# Changing an antibody against a YlxR domain-containing protein

The target was a YlxR domain-containing protein from the Terrabacteria group: MKHVPLRMCVACRKRRPKGELLRVVLTEGGFLLDPTGKLPGRGAYVCPDNPDCWTEKKLRRFAGGRAKALSEALMAHLGGKDGQNTHLPAG

The starting antibody Fv, numbered sequentially along each chain, was: VH: EVQLVQSGAEVKKPGASVKVSCKASGYTITDFFMYWVRQAPGQGLEWIGEIYPLLSVTNFNEKFKSRATLTVDTSTSTAYLELSSLRSEDTAVYYCARDSDDIYWGQGTLVTVSS VL: DIQMTQSPSSLSASVGDRVTITCKASQNISNELAWFQQKPGKAPKGLIRSSSTLQSGVPSRFSGSGSGTDFTLTISSLQPEDFATYYCQQSGDYPWTFGQGTKVEIK

Computed backbone of the complex, before any changes:
Amino acid sequence: MKHVPLRMCVACRKRRPKGELLRVVLTEGGFLLDPTGKLPGRGAYVCPDNPDCWTEKKLRRFAGGRAKALSEALMAHLGGKDGQNTHLPAG
Amino acid sequence: EVQLVQSGAEVKKPGASVKVSCKASGYTITDFFMYWVRQAPGQGLEWIGEIYPLLSVTNFNEKFKSRATLTVDTSTSTAYLELSSLRSEDTAVYYCARDSDDIYWGQGTLVTVSS
Amino acid sequence: DIQMTQSPSSLSASVGDRVTITCKASQNISNELAWFQQKPGKAPKGLIRSSSTLQSGVPSRFSGSGSGTDFTLTISSLQPEDFATYYCQQSGDYPWTFGQGTKVEIK
């Protein structure tokens, strides 16, 4: 089994295997969510399974003035994922 | 292993500025917040502020916001705290710390402000 | 600013004793509380994060508990290398603040 690198969630600062985190990339137009990890550029990571990590307050440390928009994007993308309610799109 | 190595002691006069460096090794400096704390002789700890180097996002204790500047040079993996308009009460050991679920500290830099 | 009050300010104990240090926040900080150890002339060292999570390489005799406003650091069996000053730190709201410290002296 291959060793998986760790990354830090920017909201809670817990280190987790990279594949357990949702990548976000800052672009000229704001943050883009990168669920596949394929977008170019520098990415940061957020827990996809902890709603406390998606709040504007927790994200302000990292995102500054963009925290509200990022929070809304995360909640829209991950909404209904109360730890049990996640549905992946058919591929 | 993670190491944070800070610049040497400084002696400054009131009104001057000081720039303390913190060189990171053993990890990628842009992956983590780094914060700065100071400790006056015989006193407790005081948080100055922090930077997320990937995006140059900073957060400050309001007490220092008008006088403190935090930067990172990613090519040298070095963080900097610059504190201007120094006063005698700024005499302290200044620490950098890499912030995550494991926190690593630099060895400290004594800054003495005296006439 | 959130005020962090530690007690006691100092204590003396023997090797093997159970030592308890408390930290009280002036407002609810959930579990956003860390504990640090500092020896004279040295930088602080992280012990506990998120109220109860032991940091890597920290001996299991250290433990943390609490949430909201009341937090406790416990050393279950004090060792000679544990004499130091201990600080709590909150990260629930800016600016982050530390307690005044608790000096632990070995008899």

All structures and binding outcomes here came from computer prediction, not measurement.

## 1. VH N59D

The call for VH N59D was that predicted binding stayed flat. In CDR-H2, the asparagine had hydrogen-bonded to the backbone of target R61. Aspartate, which lacks the amide donor, made no lasting contact. That bond appeared dispensable, and the starting antibody remained the working design.

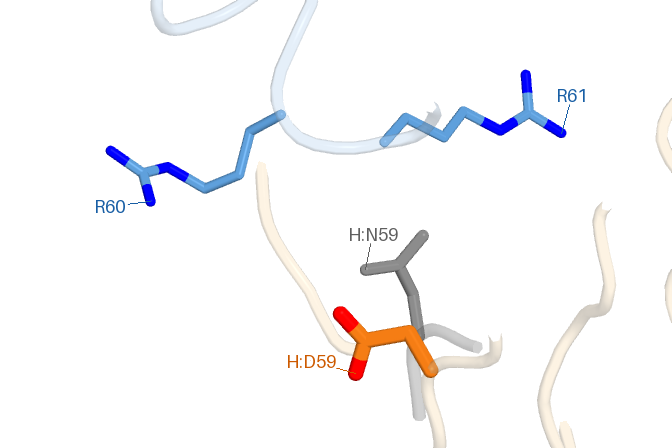
VH N59D near target R60 and R61, with the old side chain gray, the new one orange and the target's residues blue. These views use one predicted model apiece and draw its polar contacts as dashes; a bond that most other predictions lack is treated as absent in the text.

## 2. VH D31E, VH F33R and VL S91N

Together, VH D31E, VH F33R and VL S91N sharply reduced predicted affinity. No reliable pose emerged. VH D31 and VL S91 had only grazed the target, whereas VH F33, in CDR-H1, had rested against target R61 and F62. Placing an arginine beside another was a plausible problem, though no change could be blamed individually.

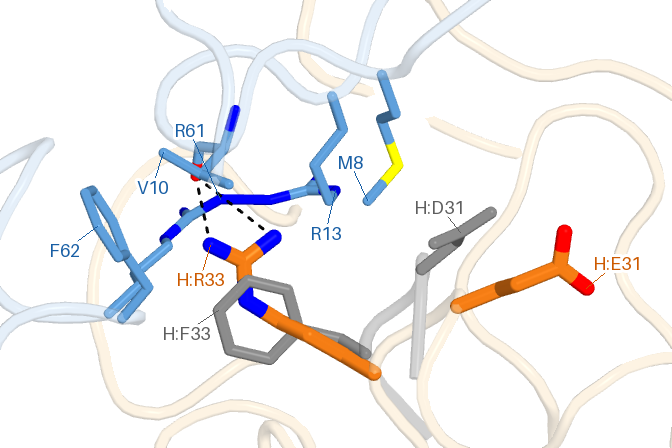
VH F33R and D31E with target M8, V10, R13, R61 and F62.

## 3. VH Y52R

Variant VH Y52R, modelled against the target, showed a large loss in affinity. The CDR-H2 tyrosine had packed against target V10 and F62, and with arginine the complex could not be placed with confidence. A flexible, charged chain was probably a poor substitute for a ring on this hydrophobic patch.

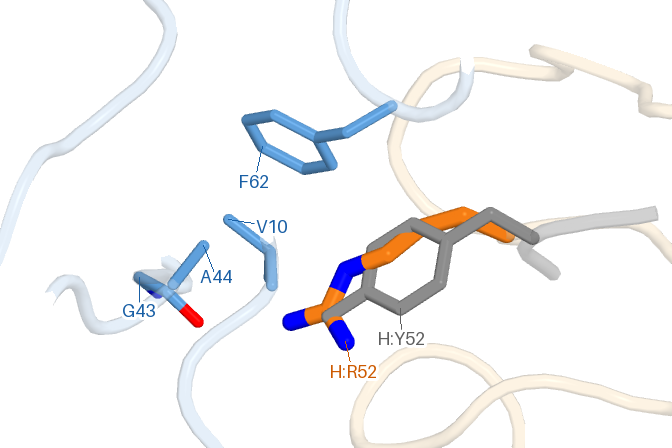
VH Y52R with target V10, G43, A44 and F62.

## 4. VH Y52W, VH S100W and VL S56L

Binding was computed for VH Y52W, VH S100W and VL S56L, which together hurt it. VH W52 kept target F62 but lost V10. In CDR-H3, where serine had only brushed the target, VH W100 reached V10, R13 and R61. VL position 56 stayed out of contact.

Meanwhile, VH F32 lost target M8 and VH F33 lost F62. The bulky tryptophans may have crowded their neighbours.

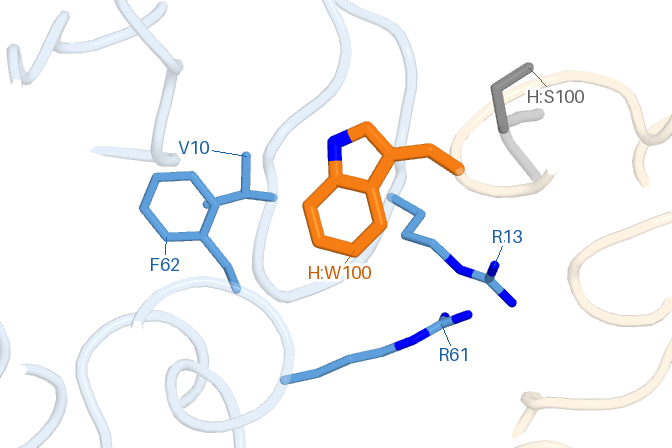
VH S100W with target V10, R13, R61 and F62, the old binder laid onto the new pose.

## 5. VH F33Y

For VH F33Y, the prediction was that binding went up. Tyrosine kept the phenylalanine's packing on target R61 and F62, extended it to M8, V10 and R13, and hydrogen-bonded to the backbone of V10. The added hydroxyl likely anchored a ring that already suited the site. This became the working design.

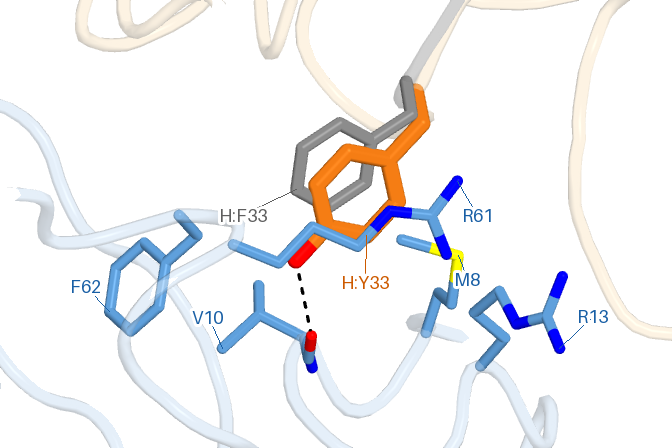
VH F33Y with target M8, V10, R13, R61 and F62.

## 6. VH Y33H and VH L55I

The VH Y33H and L55I substitutions greatly reduced modelled affinity. Histidine packed only on target R61 and bonded to its backbone, giving up the tyrosine's wider reach and its bond to V10. In CDR-H2, isoleucine touched target L26, F31 and F62, just as leucine had. The contacts pointed toward the smaller ring at VH 33, although the changes were not separated.

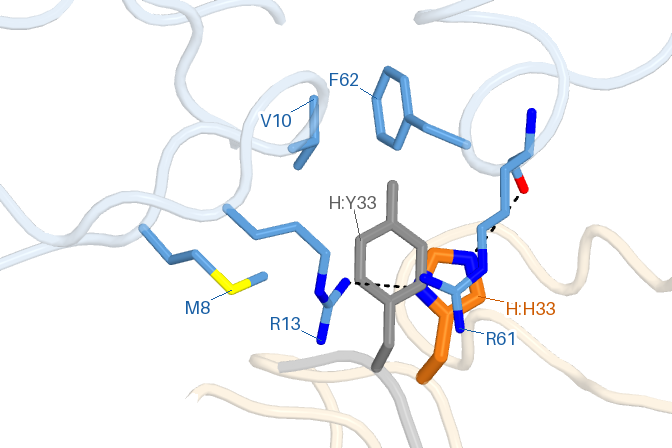
VH Y33H with target M8, V10, R13, R61 and F62.

## 7. VH F32W, V57F and N59E

The variant carrying VH F32W, V57F and N59E showed a steep loss in computed affinity. Previously, VH F32 had lain against target M8 and R15, VH V57 against F62, and VH N59 had bonded to the R61 backbone. All three replacements were larger and may not have fitted, but without a dependable pose the cause stayed open.

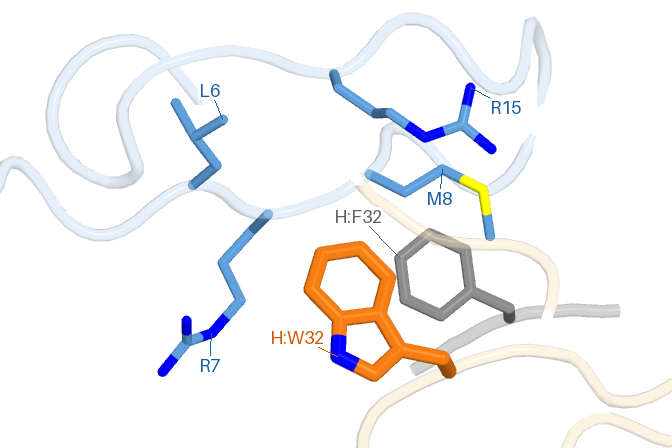
VH F32W with target L6, R7, M8 and R15.

## 8. VH F32E

Binding was predicted for VH F32E, which neither helped nor hurt. Glutamate still touched target M8 and replaced the ring's packing on R15 with a salt bridge. However, VH D101 and D102 lost their own bridges to R15, so the arginine seemed merely to have switched partners. The working design kept phenylalanine.

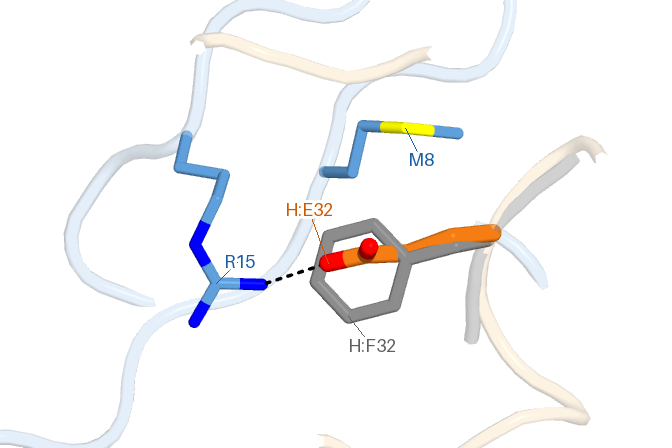
VH F32E with target M8 and R15.

## 9. VH Y52N and VL E32D

The call for VH Y52N with VL E32D was that predicted binding fell a long way. No trustworthy complex was found. Asparagine removed the ring that had covered target V10 and F62, while aspartate shortened a CDR-L1 side chain that had formed salt bridges with target R13 and K58. Either could have contributed.

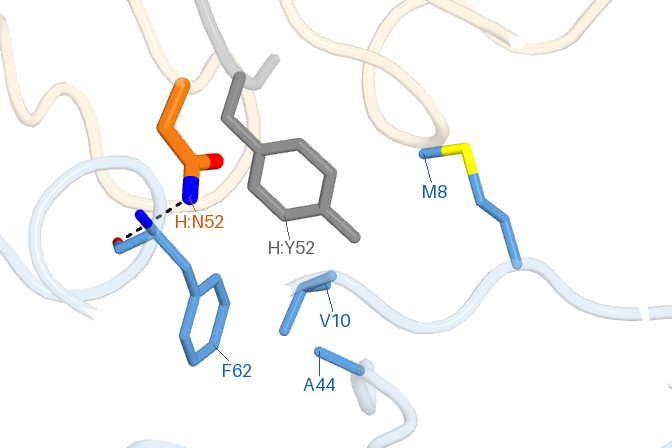
VH Y52N with target M8, V10, A44 and F62.

## 10. VH Y33F and VL E32G

The VH Y33F and VL E32G substitutions lowered expected affinity. Phenylalanine held on to target M8, R61 and F62 but lost R13 and V10, including the backbone hydrogen bond. Glycine gave up the VL salt bridges to R13 and K58. The result agreed with the hydroxyl's value in step 5, leaving the glycine's share uncertain.

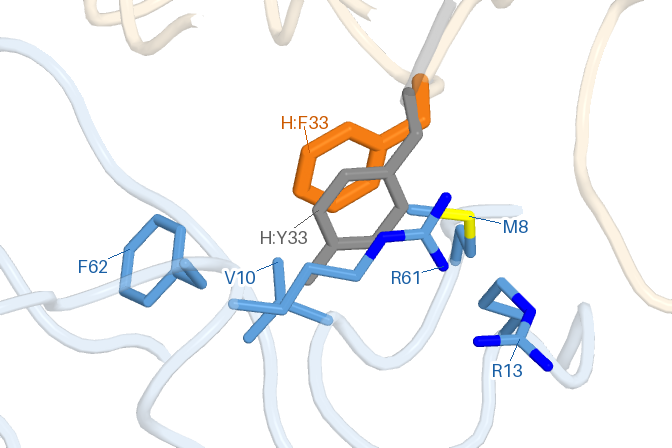
VH Y33F with target M8, V10, R13, R61 and F62.

## 11. VH Y33K

Variant VH Y33K came out with a large predicted loss in affinity. The tyrosine's extensive contacts gave way to no convincing pose at all. Lysine offered no flat surface for packing and brought positive charge to a site flanked by target R13 and R61, which probably made it doubly unsuitable.

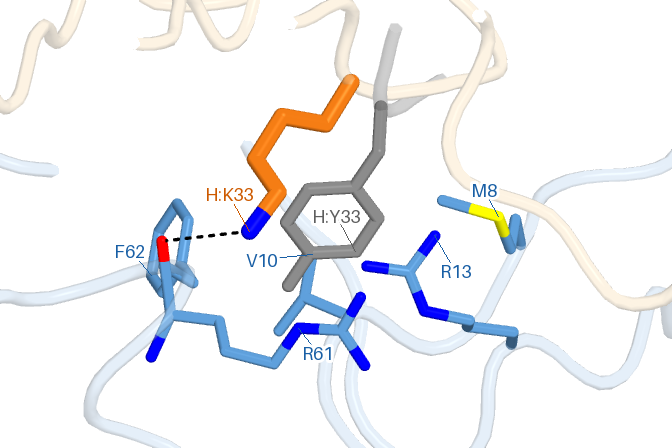
VH Y33K with target M8, V10, R13, R61 and F62.

## 12. VH S100P

Binding was modelled for VH S100P, which made little difference. Proline packed against target M8, R13 and R15, which serine had only skimmed. But VH F32 lost M8, and VH Y33 lost both its packing and its hydrogen bond with V10. Gains and losses apparently cancelled, and serine stayed.

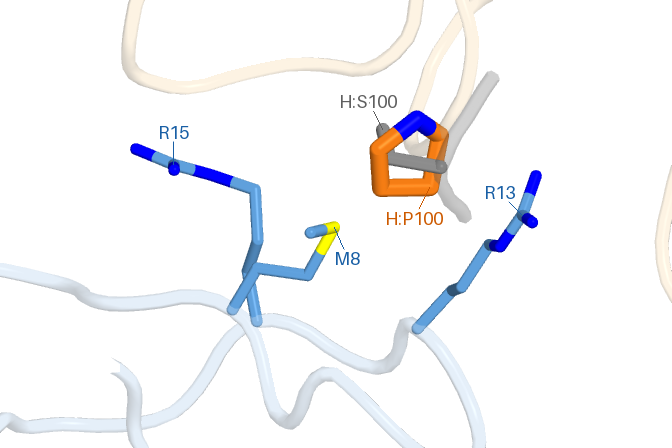
VH S100P with target M8, R13 and R15.

## 13. VH F32W

For VH F32W alone, computed binding was far down. Tryptophan kept target M8 but lost R15. Next door, VH Y33 came away from R13, and its hydrogen bond moved from the backbone of V10 to that of F62. The bigger ring seemed to disturb its neighbour, and this change might have been enough to explain step 7.

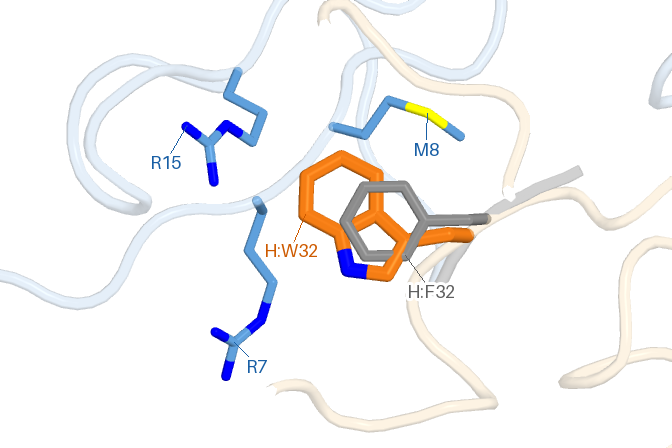
VH F32W with target R7, M8 and R15.

## 14. VH L55F, R98E and D102E

The VH L55F, R98E and D102E substitutions enhanced predicted affinity. Phenylalanine retained the leucine's contacts with target L26, F31 and F62 and added R42 and A44, plausibly filling this largely hydrophobic surface better.

In CDR-H3, VH R98E removed a positive charge near target R15, while VH D102E gave up a salt bridge to it. Neither glutamate made a stable contact. No change could be credited alone, and all three entered the working design.

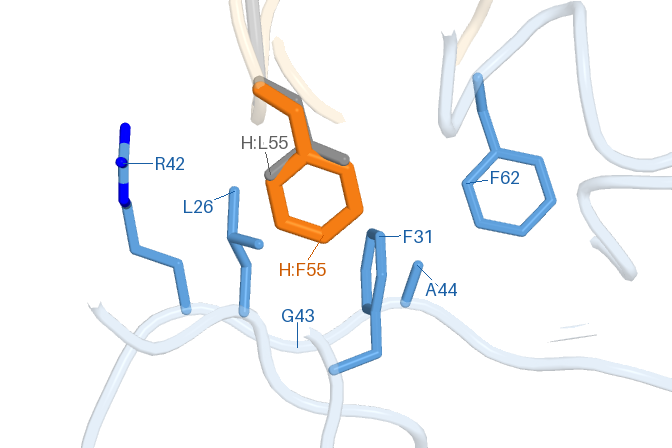
VH L55F with target L26, F31, R42, G43, A44 and F62.

## 15. VL G92D

Variant VL G92D showed essentially no change in modelled affinity. In CDR-L3, the glycine's backbone had hydrogen-bonded to target K57, and aspartate formed a salt bridge with that lysine instead. Exchanging one polar contact for another apparently added little, so glycine was retained.

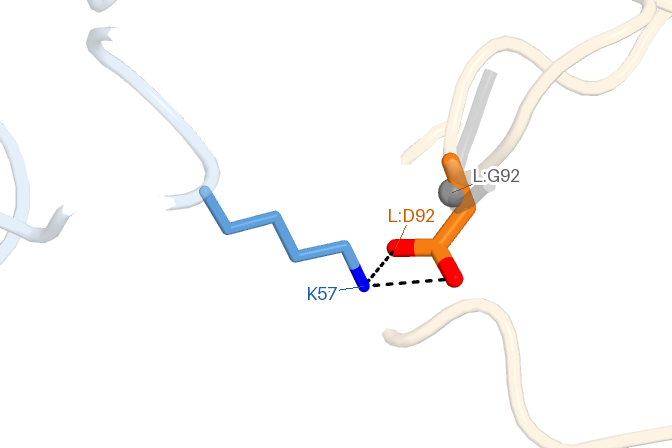
VL G92D with target K57.

## 16. VH F32E and E98R

Binding was computed for VH F32E with E98R, which together helped. VH E32 traded the ring's packing on target M8 for a salt bridge to R15. The restored VH R98 put positive charge near R15 again, so the contacts did not fully explain the gain.

VH F32E had been neutral in step 8, suggesting that its value depended on context. Perhaps R15 was more available once VH D102 no longer held it. Both changes were carried forward.

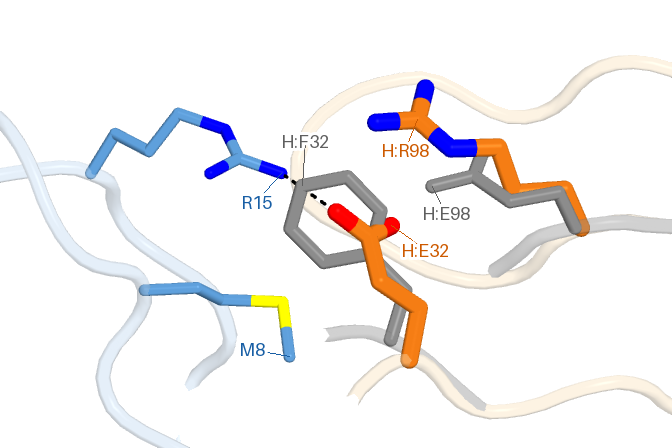
VH F32E and E98R with target M8 and R15.

## 17. VH Y52I and VL R49F

The call for VH Y52I with VL R49F was that predicted binding dropped heavily. Isoleucine touched target R61 and F62 but lost V10, and VH Y33 and V57 both lost F62. In the VL framework, phenylalanine replaced an arginine near target R13 and packed on K14. Removing that like charge could not rescue the pair, and the missing tyrosine was the likelier problem.

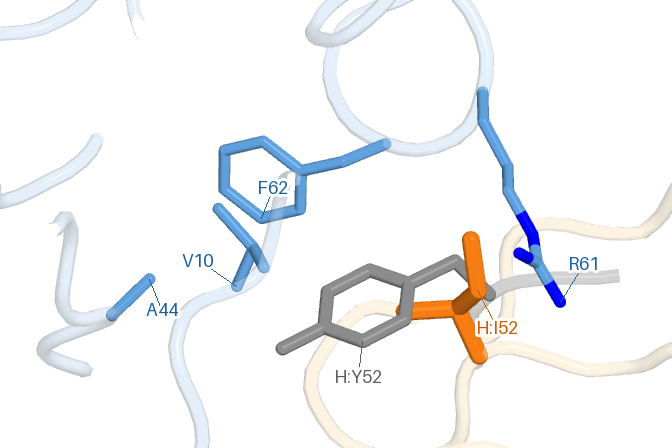
VH Y52I with target V10, A44, R61 and F62.

## 18. VH Y52S

The VH Y52S substitution strongly reduced expected affinity. Serine touched target F62 and hydrogen-bonded to its backbone, but no longer reached V10, and VH F55 lost A44. A new hydrogen bond seemingly could not replace a ring spanning V10 and F62.

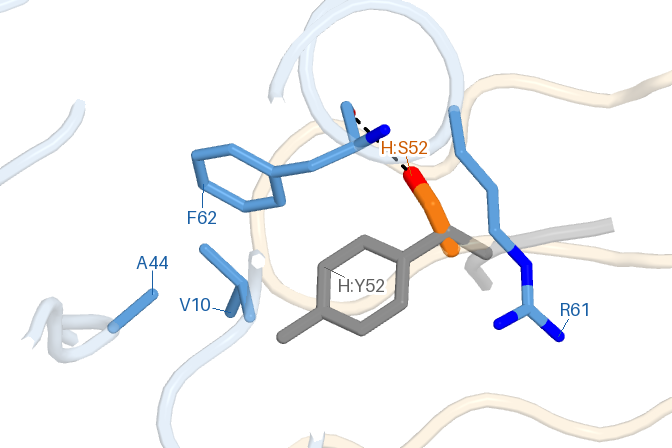
VH Y52S with target V10, A44, R61 and F62.

## What this target wants from a binder

The best design came from step 16 and carried VH F32E, F33Y, L55F and D102E, with VL unchanged. Its modelled interface was confident, and it was predicted to bind far better than the starting antibody.

Its sequence was: VH: EVQLVQSGAEVKKPGASVKVSCKASGYTITDEYMYWVRQAPGQGLEWIGEIYPLFSVTNFNEKFKSRATLTVDTSTSTAYLELSSLRSEDTAVYYCARDSDEIYWGQGTLVTVSS VL: DIQMTQSPSSLSASVGDRVTITCKASQNISNELAWFQQKPGKAPKGLIRSSSTLQSGVPSRFSGSGSGTDFTLTISSLQPEDFATYYCQQSGDYPWTFGQGTKVEIK

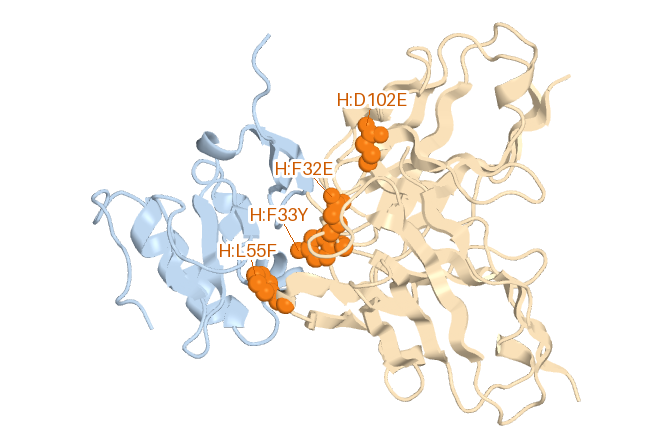
The whole final complex, with the target pale blue, the binder pale orange and side chains that differ from the start as orange spheres.

The predictions favored an aromatic core around target F62, a helix residue. Tyrosine at VH 33 reached from there to M8 and R13 and bonded to the backbone of loop residue V10. Tyrosine at VH 52 spanned V10 and F62, and every variant replacing it fared worse. Phenylalanine at VH 55 covered target L26, F31 and A44, though it was never tested alone.

Around that core, the favored design met the target's positive charges with acids: VH E32 and D101 at R15, VH D99 at R13 and R61, VH E50 at R61, and VL E32 at K58. VL Y94 and W96 also packed against R61. Extra acid was no guarantee, since VH N59D and VL G92D left predicted binding flat.

The predictions argued against positive charge at VH 33 or 52, against shrinking either tyrosine, and against tryptophan at VH 32. They favored rings that fitted without displacing their neighbours, surrounded by acids within reach of the target's arginines and lysines.